Biochemist: The target is an FMN hydroxy acid dehydrogenase domain-containing protein.

Target sequence: MNITNKITREYFDSLLLEFRLMDGIIPSTEFNLYGETFSSPIMTAALSHLKTFNQDLENPMVDYAKGAALANCVHWIGMGSNEELESVIKTGAATIKIIKPYEDEDKIYKKIEHAEKVGALAVGMDIDHIFANDGSLDIVLGEKMSIKSPSTLGKYISSTKLPFIIKGVLSVKDAVKSVEIGAKGIVISHHGGRLDYAVPPLMILPDIAKEIGKDIPIFVDCGITSGMDAYKALALGATAVSVGGHLIPYIRKGGVQGVYDRLQAMTNELRGLMANTGVKDVNSFDSTVIHHKNF

Starting minibinder sequence: MNVIDQFDPEERAELERFLRHVDRNLAAMRQLNAGAESSAFLDQVDQVEAEIRELMENGEGLTLDEVFDEIERILAPLLQ

Computed backbone of the complex, before any changes:
Amino acid sequence: MNITNKITREYFDSLLLEFRLMDGIIPSTEFNLYGETFSSPIMTAALSHLKTFNQDLENPMVDYAKGAALANCVHWIGMGSNEELESVIKTGAATIKIIKPYEDEDKIYKKIEHAEKVGALAVGMDIDHIFANDGSLDIVLGEKMSIKSPSTLGKYISSTKLPFIIKGVLSVKDAVKSVEIGAKGIVISHHGGRLDYAVPPLMILPDIAKEIGKDIPIFVDCGITSGMDAYKALALGATAVSVGGHLIPYIRKGGVQGVYDRLQAMTNELRGLMANTGVKDVNSFDSTVIHHKNF
Amino acid sequence: MNVIDQFDPEERAELERFLRHVDRNLAAMRQLNAGAESSAFLDQVDQVEAEIRELMENGEGLTLDEVFDEIERILAPLLQ
């Protein structure tokens, strides 16, 4: 595990919950996003190329989406062909498409237009996949990346009626800029450790939530492996959370059913934690339930 | 001791087939990035290879299924 992912895991594990049993309640995990209703604020994460390391499944990208659709959870997809996105949307999964920050801007606008045409729930860009370690522009699977200014991102946002999400926010400054340019969501993320010693998403989440409040949805990923991890993120100010790498073995072992069962198990764990802490619904989280381990 | 040494011949063959598939795909990813002098993506490939090597050297006591699961978790950063 790289140093950033190790630090992120250590931060999750440093957060402790108090019971609030006299406030005990039968809660709802019902979640609304972009005008649609979902069973849980636990979502998939934008994964790409699952076939690359999954020889035995015919179409693991479709299995991933079908599992999310069955669980009635928001689905996310990363880099891939237009045909792949179409196949994912045909599963019935309400799907968010994340576009890499390609140097080729025509490719970006065509991907945005296609996502809108095929009925994606939202579209977005991960802005944290730009630089190589020496500060030059990175090359990702043969595609050159480029710097995306607030002005350039604003043009992408204006080019579609879909909500546009900025993924890879890890500062209050970038969160504020995202709101200012008209983004309709952010993902607090270090992209699985693209910066060594990156701040854990949950460490900076309260500062971001304080500054931008309820202006736009705040999503969190990186290292979420349980309903407890999801609870902690939601309590600290996240609107919803995404689960990626943790689901990969479930895709391999159980396909559609494996994804569904794991999302349901995480949602059930979250619901139990909500019940034990007096949280009636996804709008009722209270960060004062969280205590920081200092021993 | 390499973790593969604890498995019977059929189990070893299955794991070796999987590792060869992983190695082939990592090599293809390097080839697609050929000519880059520095690449954060290639550094992730290097890190993945190092972690798989460490798992194979230090994974004594894991079941075959646990080894597959751990390799897939190690590979996850390349799928984002």

Structural biologist: All structures and outcomes here come from comparing computer-predicted interfaces, and none is measured.

Biochemist: Does the first step, F41L in the binder, favour or disfavour binding?

Structural biologist: It is predicted to do neither. Binder Phe41, in helix 2, rests against target Val140 and Leu141. Leucine keeps only the Leu141 contact, and binder Ser39 loses its hydrogen bond to target Asp138. A smaller hydrophobic side chain seems adequate here, but the starting design stays.

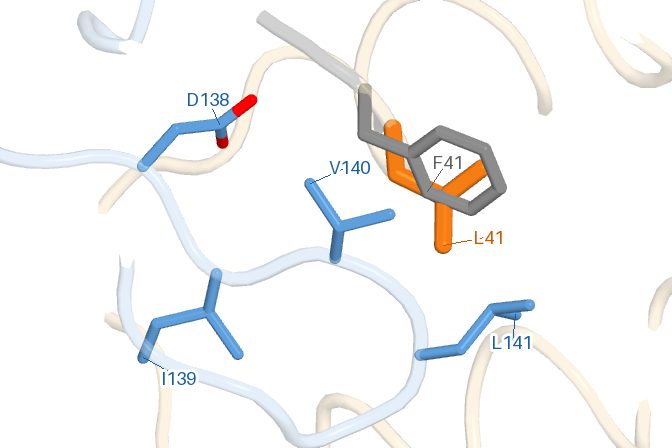
F41L, with the old side chain in gray, the new one in orange and target Asp138 to Leu141 in blue. Only one of the repeated predictions is pictured each time, with dashes for its possible hydrogen bonds; a bond that most other predictions lack is treated as absent in the text.

Biochemist: How would E51I change engagement with the target?

Structural biologist: Modelled engagement is about unchanged, so it is not kept. Binder Glu51, in helix 2, touches target Met1 and hydrogen-bonds to its backbone. Isoleucine cannot make that bond but lies against target Met1 and Asn2, apparently an even trade.

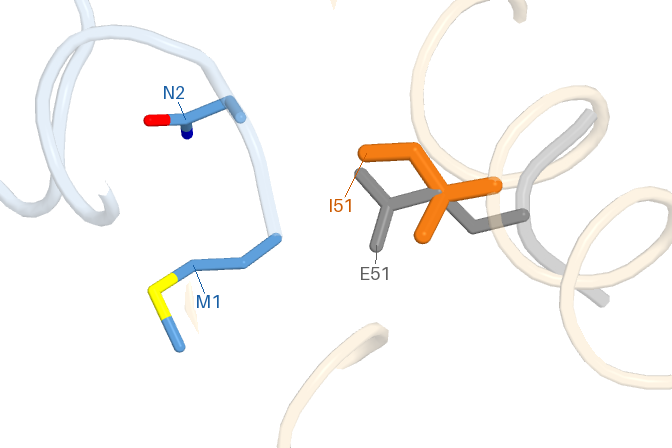
E51I beside target Met1 and Asn2.

Biochemist: What's the likely effect of H21Q?

Structural biologist: Likely no real change in predicted binding, so histidine stays. Binder His21, in helix 1, contacts target Phe53 and Gln55, and hydrogen-bonds to Gln55 and the Thr52 backbone. Glutamine merely leans on Gln55, which suggests those bonds add little in this design.

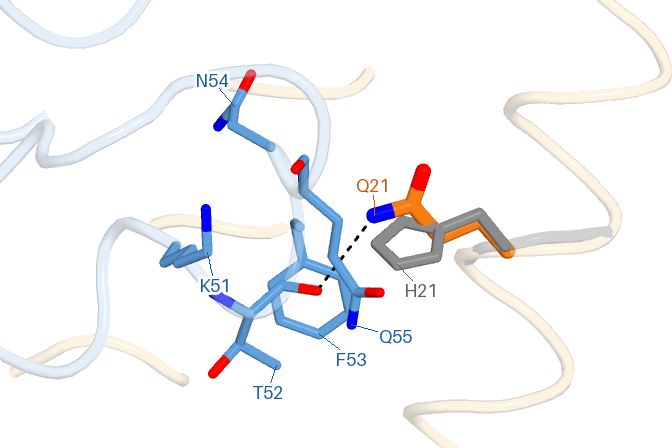
H21Q with target Thr52, Phe53 and Gln55.

Biochemist: Does L79H strengthen or weaken the complex?

Structural biologist: Neither, in the prediction, and leucine stays. Binder Leu79, in the C-terminal loop, touches target His49 and Phe53 and makes a backbone-to-backbone hydrogen bond with Ser48. Histidine keeps that bond, adds bonds to the target backbone at Ser48 and His49, and sits against Leu50, Phe53 and Ile248. The new bonds may only repay the cost of taking a polar ring out of water.

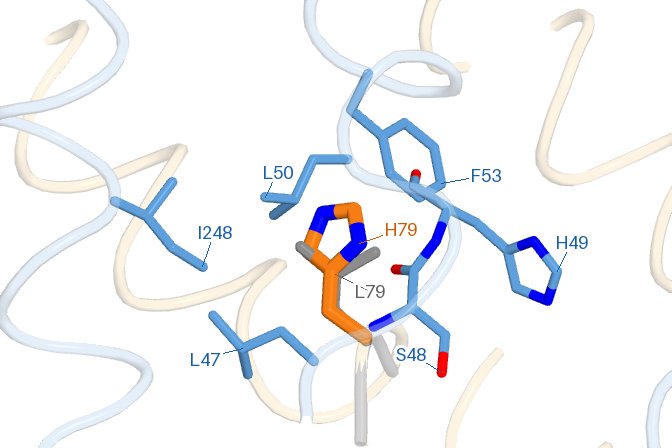
L79H among target Ser48, His49, Leu50, Phe53 and Ile248.

Biochemist: Does F41A favour or disfavour binding?

Structural biologist: It is predicted to disfavour binding and is dropped. Alanine has no lasting hold on the target, where binder Phe41 reached Val140 and Leu141. Binder Met29 and Leu32 also let go of target Leu141, and binder Asn33 loses its bond to the target Ile139 backbone. New contacts from binder Asp43 and Gln47 to target Asn133 and Asn2, respectively, do not compensate. Since leucine is tolerated, hydrophobic bulk probably holds this patch together.

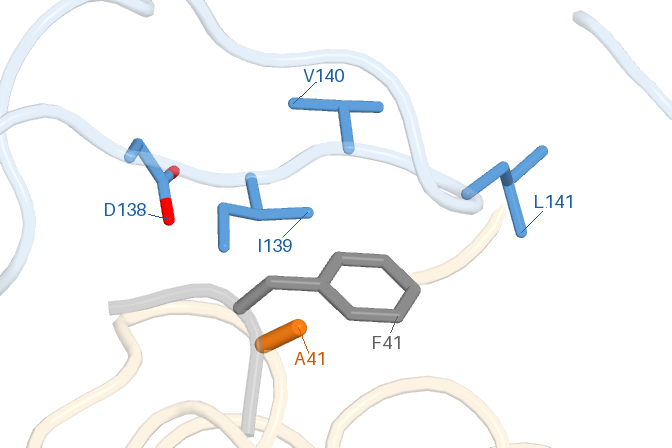
F41A facing target Val140 and Leu141.

Biochemist: How would F41N change engagement?

Structural biologist: It weakens modelled engagement, so binder Phe41 stays. Asparagine swaps the contacts with target Val140 and Leu141 for a hydrogen bond to the Ile139 backbone. Binder Met29 parts from target Leu141, and binder Asn33 from target Ile139. Asparagine is close to leucine in size, so hydrophobic character appears to matter as well as bulk.

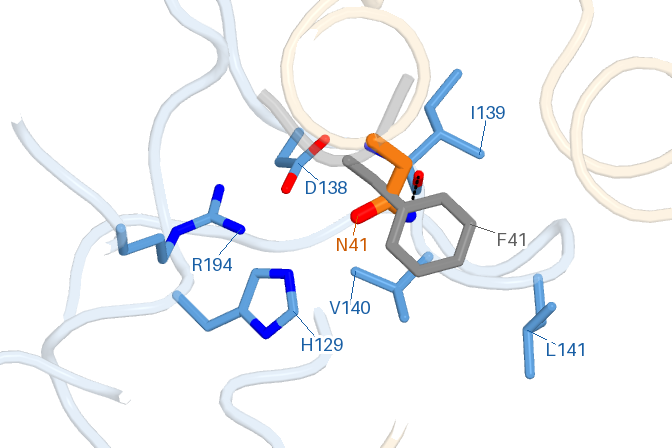
F41N with target Ile139, Val140 and Leu141.

Biochemist: What's the likely effect of S39E?

Structural biologist: Likely a loss in predicted binding, so serine stays. Binder Ser39, in the loop before helix 2, hydrogen-bonds to target Asp138. Glutamate only grazes target Ala132, and the backbone of binder Ala40 loses its own bond to Asp138. A longer, negative side chain plausibly fits poorly beside that aspartate.

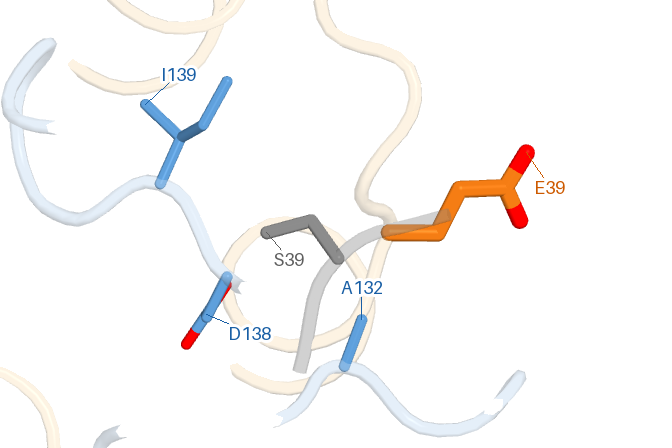
S39E near target Ala132, Asp138 and Ile139.

Biochemist: Does A76L strengthen or weaken the complex?

Structural biologist: It strengthens the predicted complex, and this becomes the best design so far. Binder Ala76, in helix 3, hardly reaches target Gly245 and Ile248. Leucine settles against Gly245, probably filling space left open by a residue with no side chain. Binder Arg17 also gains contact with target Gln55, and binder Gln80 a hydrogen bond to the target His191 backbone.

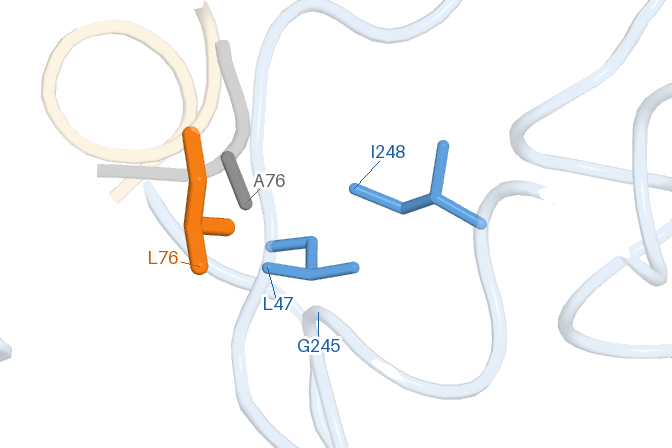
A76L with target Leu47, Gly245 and Ile248.

Biochemist: With that carried forward, does N25G favour or disfavour binding?

Structural biologist: It is predicted to favour binding, and joins A76L in the best design so far. Binder Asn25, in helix 1, touches target Thr52 and bonds to its backbone, whereas glycine only brushes Thr52 and Phe53. However, binder Phe18 and His21 now reach target Asn54, and the His21 backbone bonds to target Gln55, though binder Arg17 loses its Gln55 contact. Glycine usually costs helix stability, but here removing the side chain may let the helix sit better against the target loop.

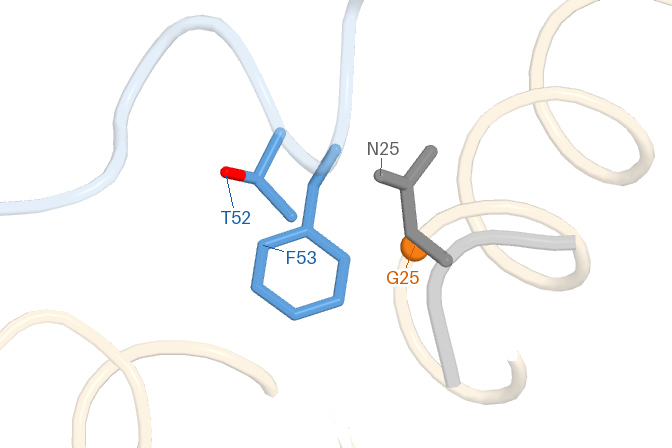
N25G opposite target Thr52 and Phe53.

Biochemist: How would L76A change engagement in this new background?

Structural biologist: It weakens computed engagement, so binder Leu76 stays. Leucine's contact with target Gly245 gives way to a faint approach to Gly245 and Ile248. Binder Phe18 and His21 lose target Asn54, and His21 its bond to target Asp56, although binder Glu51 gains target Met1 and binder Glu72 bonds to Asn54. This reversal indicates that leucine still contributes alongside binder Gly25.

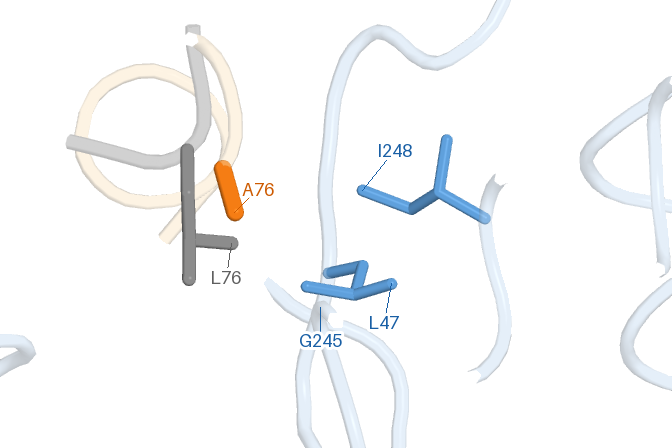
L76A with target Leu47, Gly245 and Ile248.

Biochemist: What's the likely effect of H21Q on the best design so far?

Structural biologist: Again, likely no real change in predicted binding, and it is not kept. Binder His21 now lies along target Asn54, Gln55 and Asp56, hydrogen-bonding to Gln55 and Asp56. Glutamine covers the same stretch and bonds to the same residues, partly through their backbone, so a neutral amide seems a fair replacement.

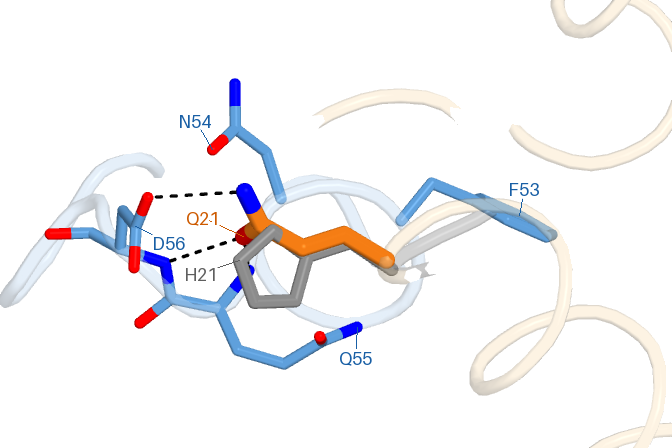
H21Q alongside target Asn54, Gln55 and Asp56.

Biochemist: Does Q47R strengthen or weaken the complex?

Structural biologist: It does neither in the model, so glutamine stays. Binder Gln47, in helix 2, has no consistent partner on the target, while arginine forms a salt bridge with target Asp196. Such a pair can yield little, perhaps because water already satisfies both charges.

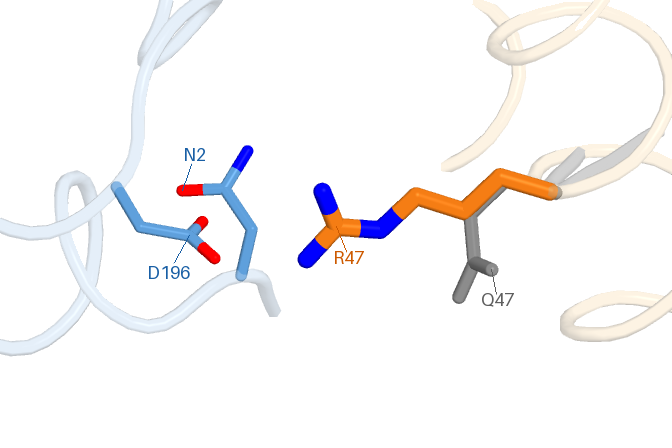
Q47R with target Asn2 and Asp196.

Biochemist: Does V22I favour or disfavour binding?

Structural biologist: Neither, by the prediction, and valine stays. Binder Val22, in helix 1, just skims target Phe53. Isoleucine, larger by a methylene group, makes fuller contact, but apparently too little extra to matter.

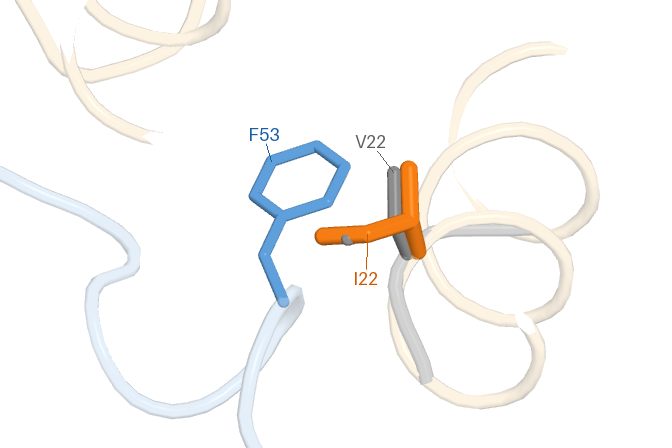
V22I next to target Phe53.

Biochemist: How would E72R change engagement?

Structural biologist: It greatly weakens predicted engagement and is dropped. Binder Glu72, in helix 3, lies against target Ile248 and Arg252 and forms a salt bridge with the latter. Arginine still touches both, plus target Pro249, but puts a positive charge beside Arg252. Turning attraction into repulsion is the probable cause. Farther away, binder Arg17 loses its salt bridge with target Asp56, and binder Phe18 and His21 leave target Asn54.

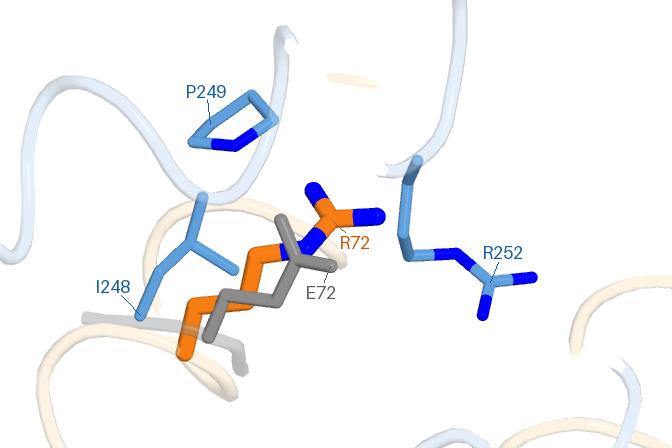
E72R with target Ile248, Pro249 and Arg252.

Biochemist: What's the likely effect of N33Q?

Structural biologist: Likely no real change in computed binding, so asparagine stays. Binder Asn33, in helix 1, touches target Ile139 and hydrogen-bonds to the backbone of Ile139, Leu141 and Gly142. The longer amide does all of this too, which may explain the tie, although binder Ala36 loses contact with Ile139.

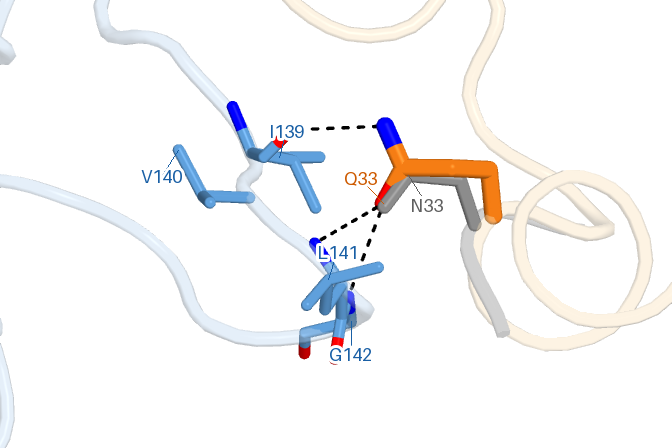
N33Q beside target Ile139, Leu141 and Gly142.

Biochemist: Does A36W strengthen or weaken the complex?

Structural biologist: It is predicted to do neither and is not kept. Binder Ala36, in the loop after helix 1, rests on target Ile139, as does tryptophan. The large ring finds no new partner, while binder Asn33 stops nestling against Ile139 and binder Ser39 loses its bond to target Asp138. Any gain from the ring may be offset by those losses.

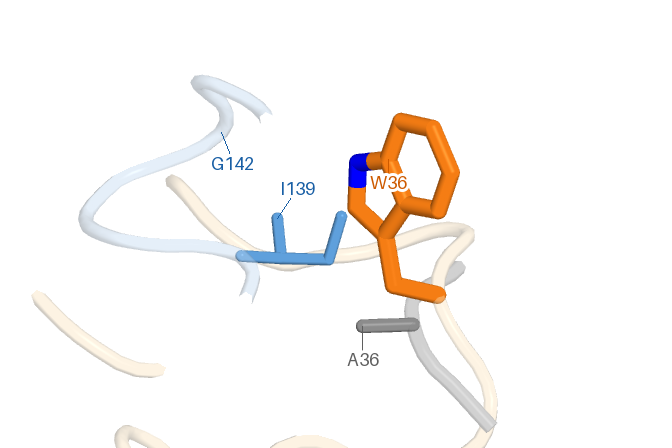
A36W with target Ile139 and Gly142.

Biochemist: Does H21E favour or disfavour binding?

Structural biologist: It is expected to disfavour binding, so histidine stays. Binder His21's contacts along target Asn54 to Asp56 shrink to a hydrogen bond with the Gln55 backbone, and binder Phe18 loses Asn54. Glutamate also brings negative charge close to target Asp56. Since the similarly sized glutamine is tolerated, charge is the likely problem.

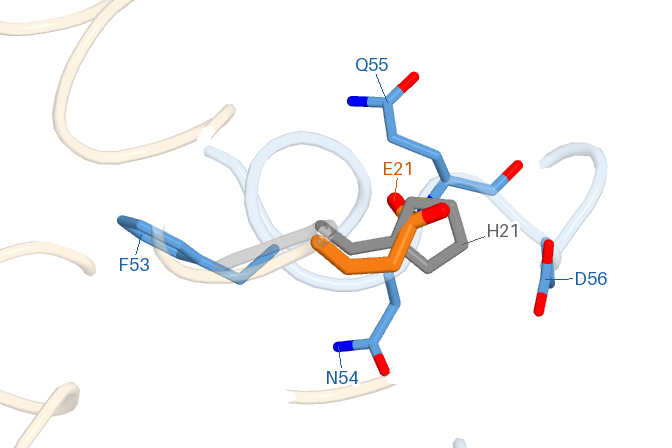
H21E alongside target Asn54, Gln55 and Asp56.

Biochemist: Which design comes out best overall?

Structural biologist: The one with the substitutions N25G and A76L. Its predicted binding is far better than the starting design's, and its interface is modelled with confidence.

Final sequence: MNVIDQFDPEERAELERFLRHVDRGLAAMRQLNAGAESSAFLDQVDQVEAEIRELMENGEGLTLDEVFDEIERILLPLLQ

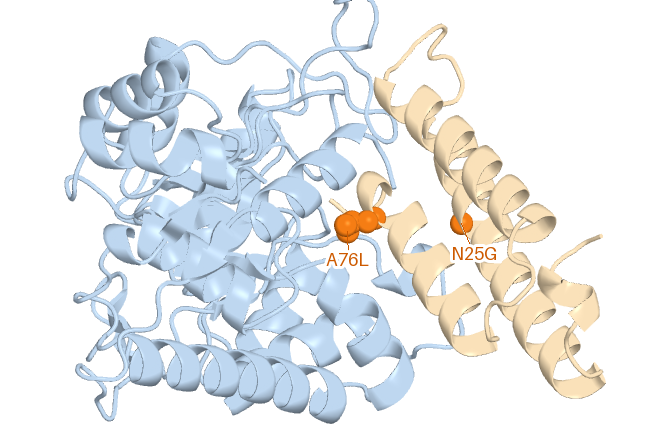
The whole final complex, with the target in pale blue, the binder in pale orange and the changes N25G and A76L marked by orange spheres.

Biochemist: So what does this target want from a binder?

Structural biologist: The predictions favour hydrophobic bulk at binder position 41, where phenylalanine or leucine meets target Leu141, and leucine at 76 against target Gly245. At binder position 25 they prefer glycine to asparagine, seemingly to make room at target Thr52 and Phe53.

Among polar binder residues, they favour glutamate at 72 opposite target Arg252, serine at 39 beside target Asp138, and histidine or glutamine at 21 along target Asn54 to Asp56. Either amide serves at 33. The final model also surrounds target Phe53 with binder Leu26, Met29, Leu75, Leu78 and Leu79, and sets binder Asp65 and Asp69 against the target's Arg252 and Lys253 patch, though of these positions only 79 is varied.

They argue against alanine or asparagine at binder position 41, alanine at 76, glutamate at 21 or 39 near the target's aspartates, and above all arginine at 72. An added hydrogen bond or salt bridge, as at 79 or 47, is not by itself enough to improve predicted binding.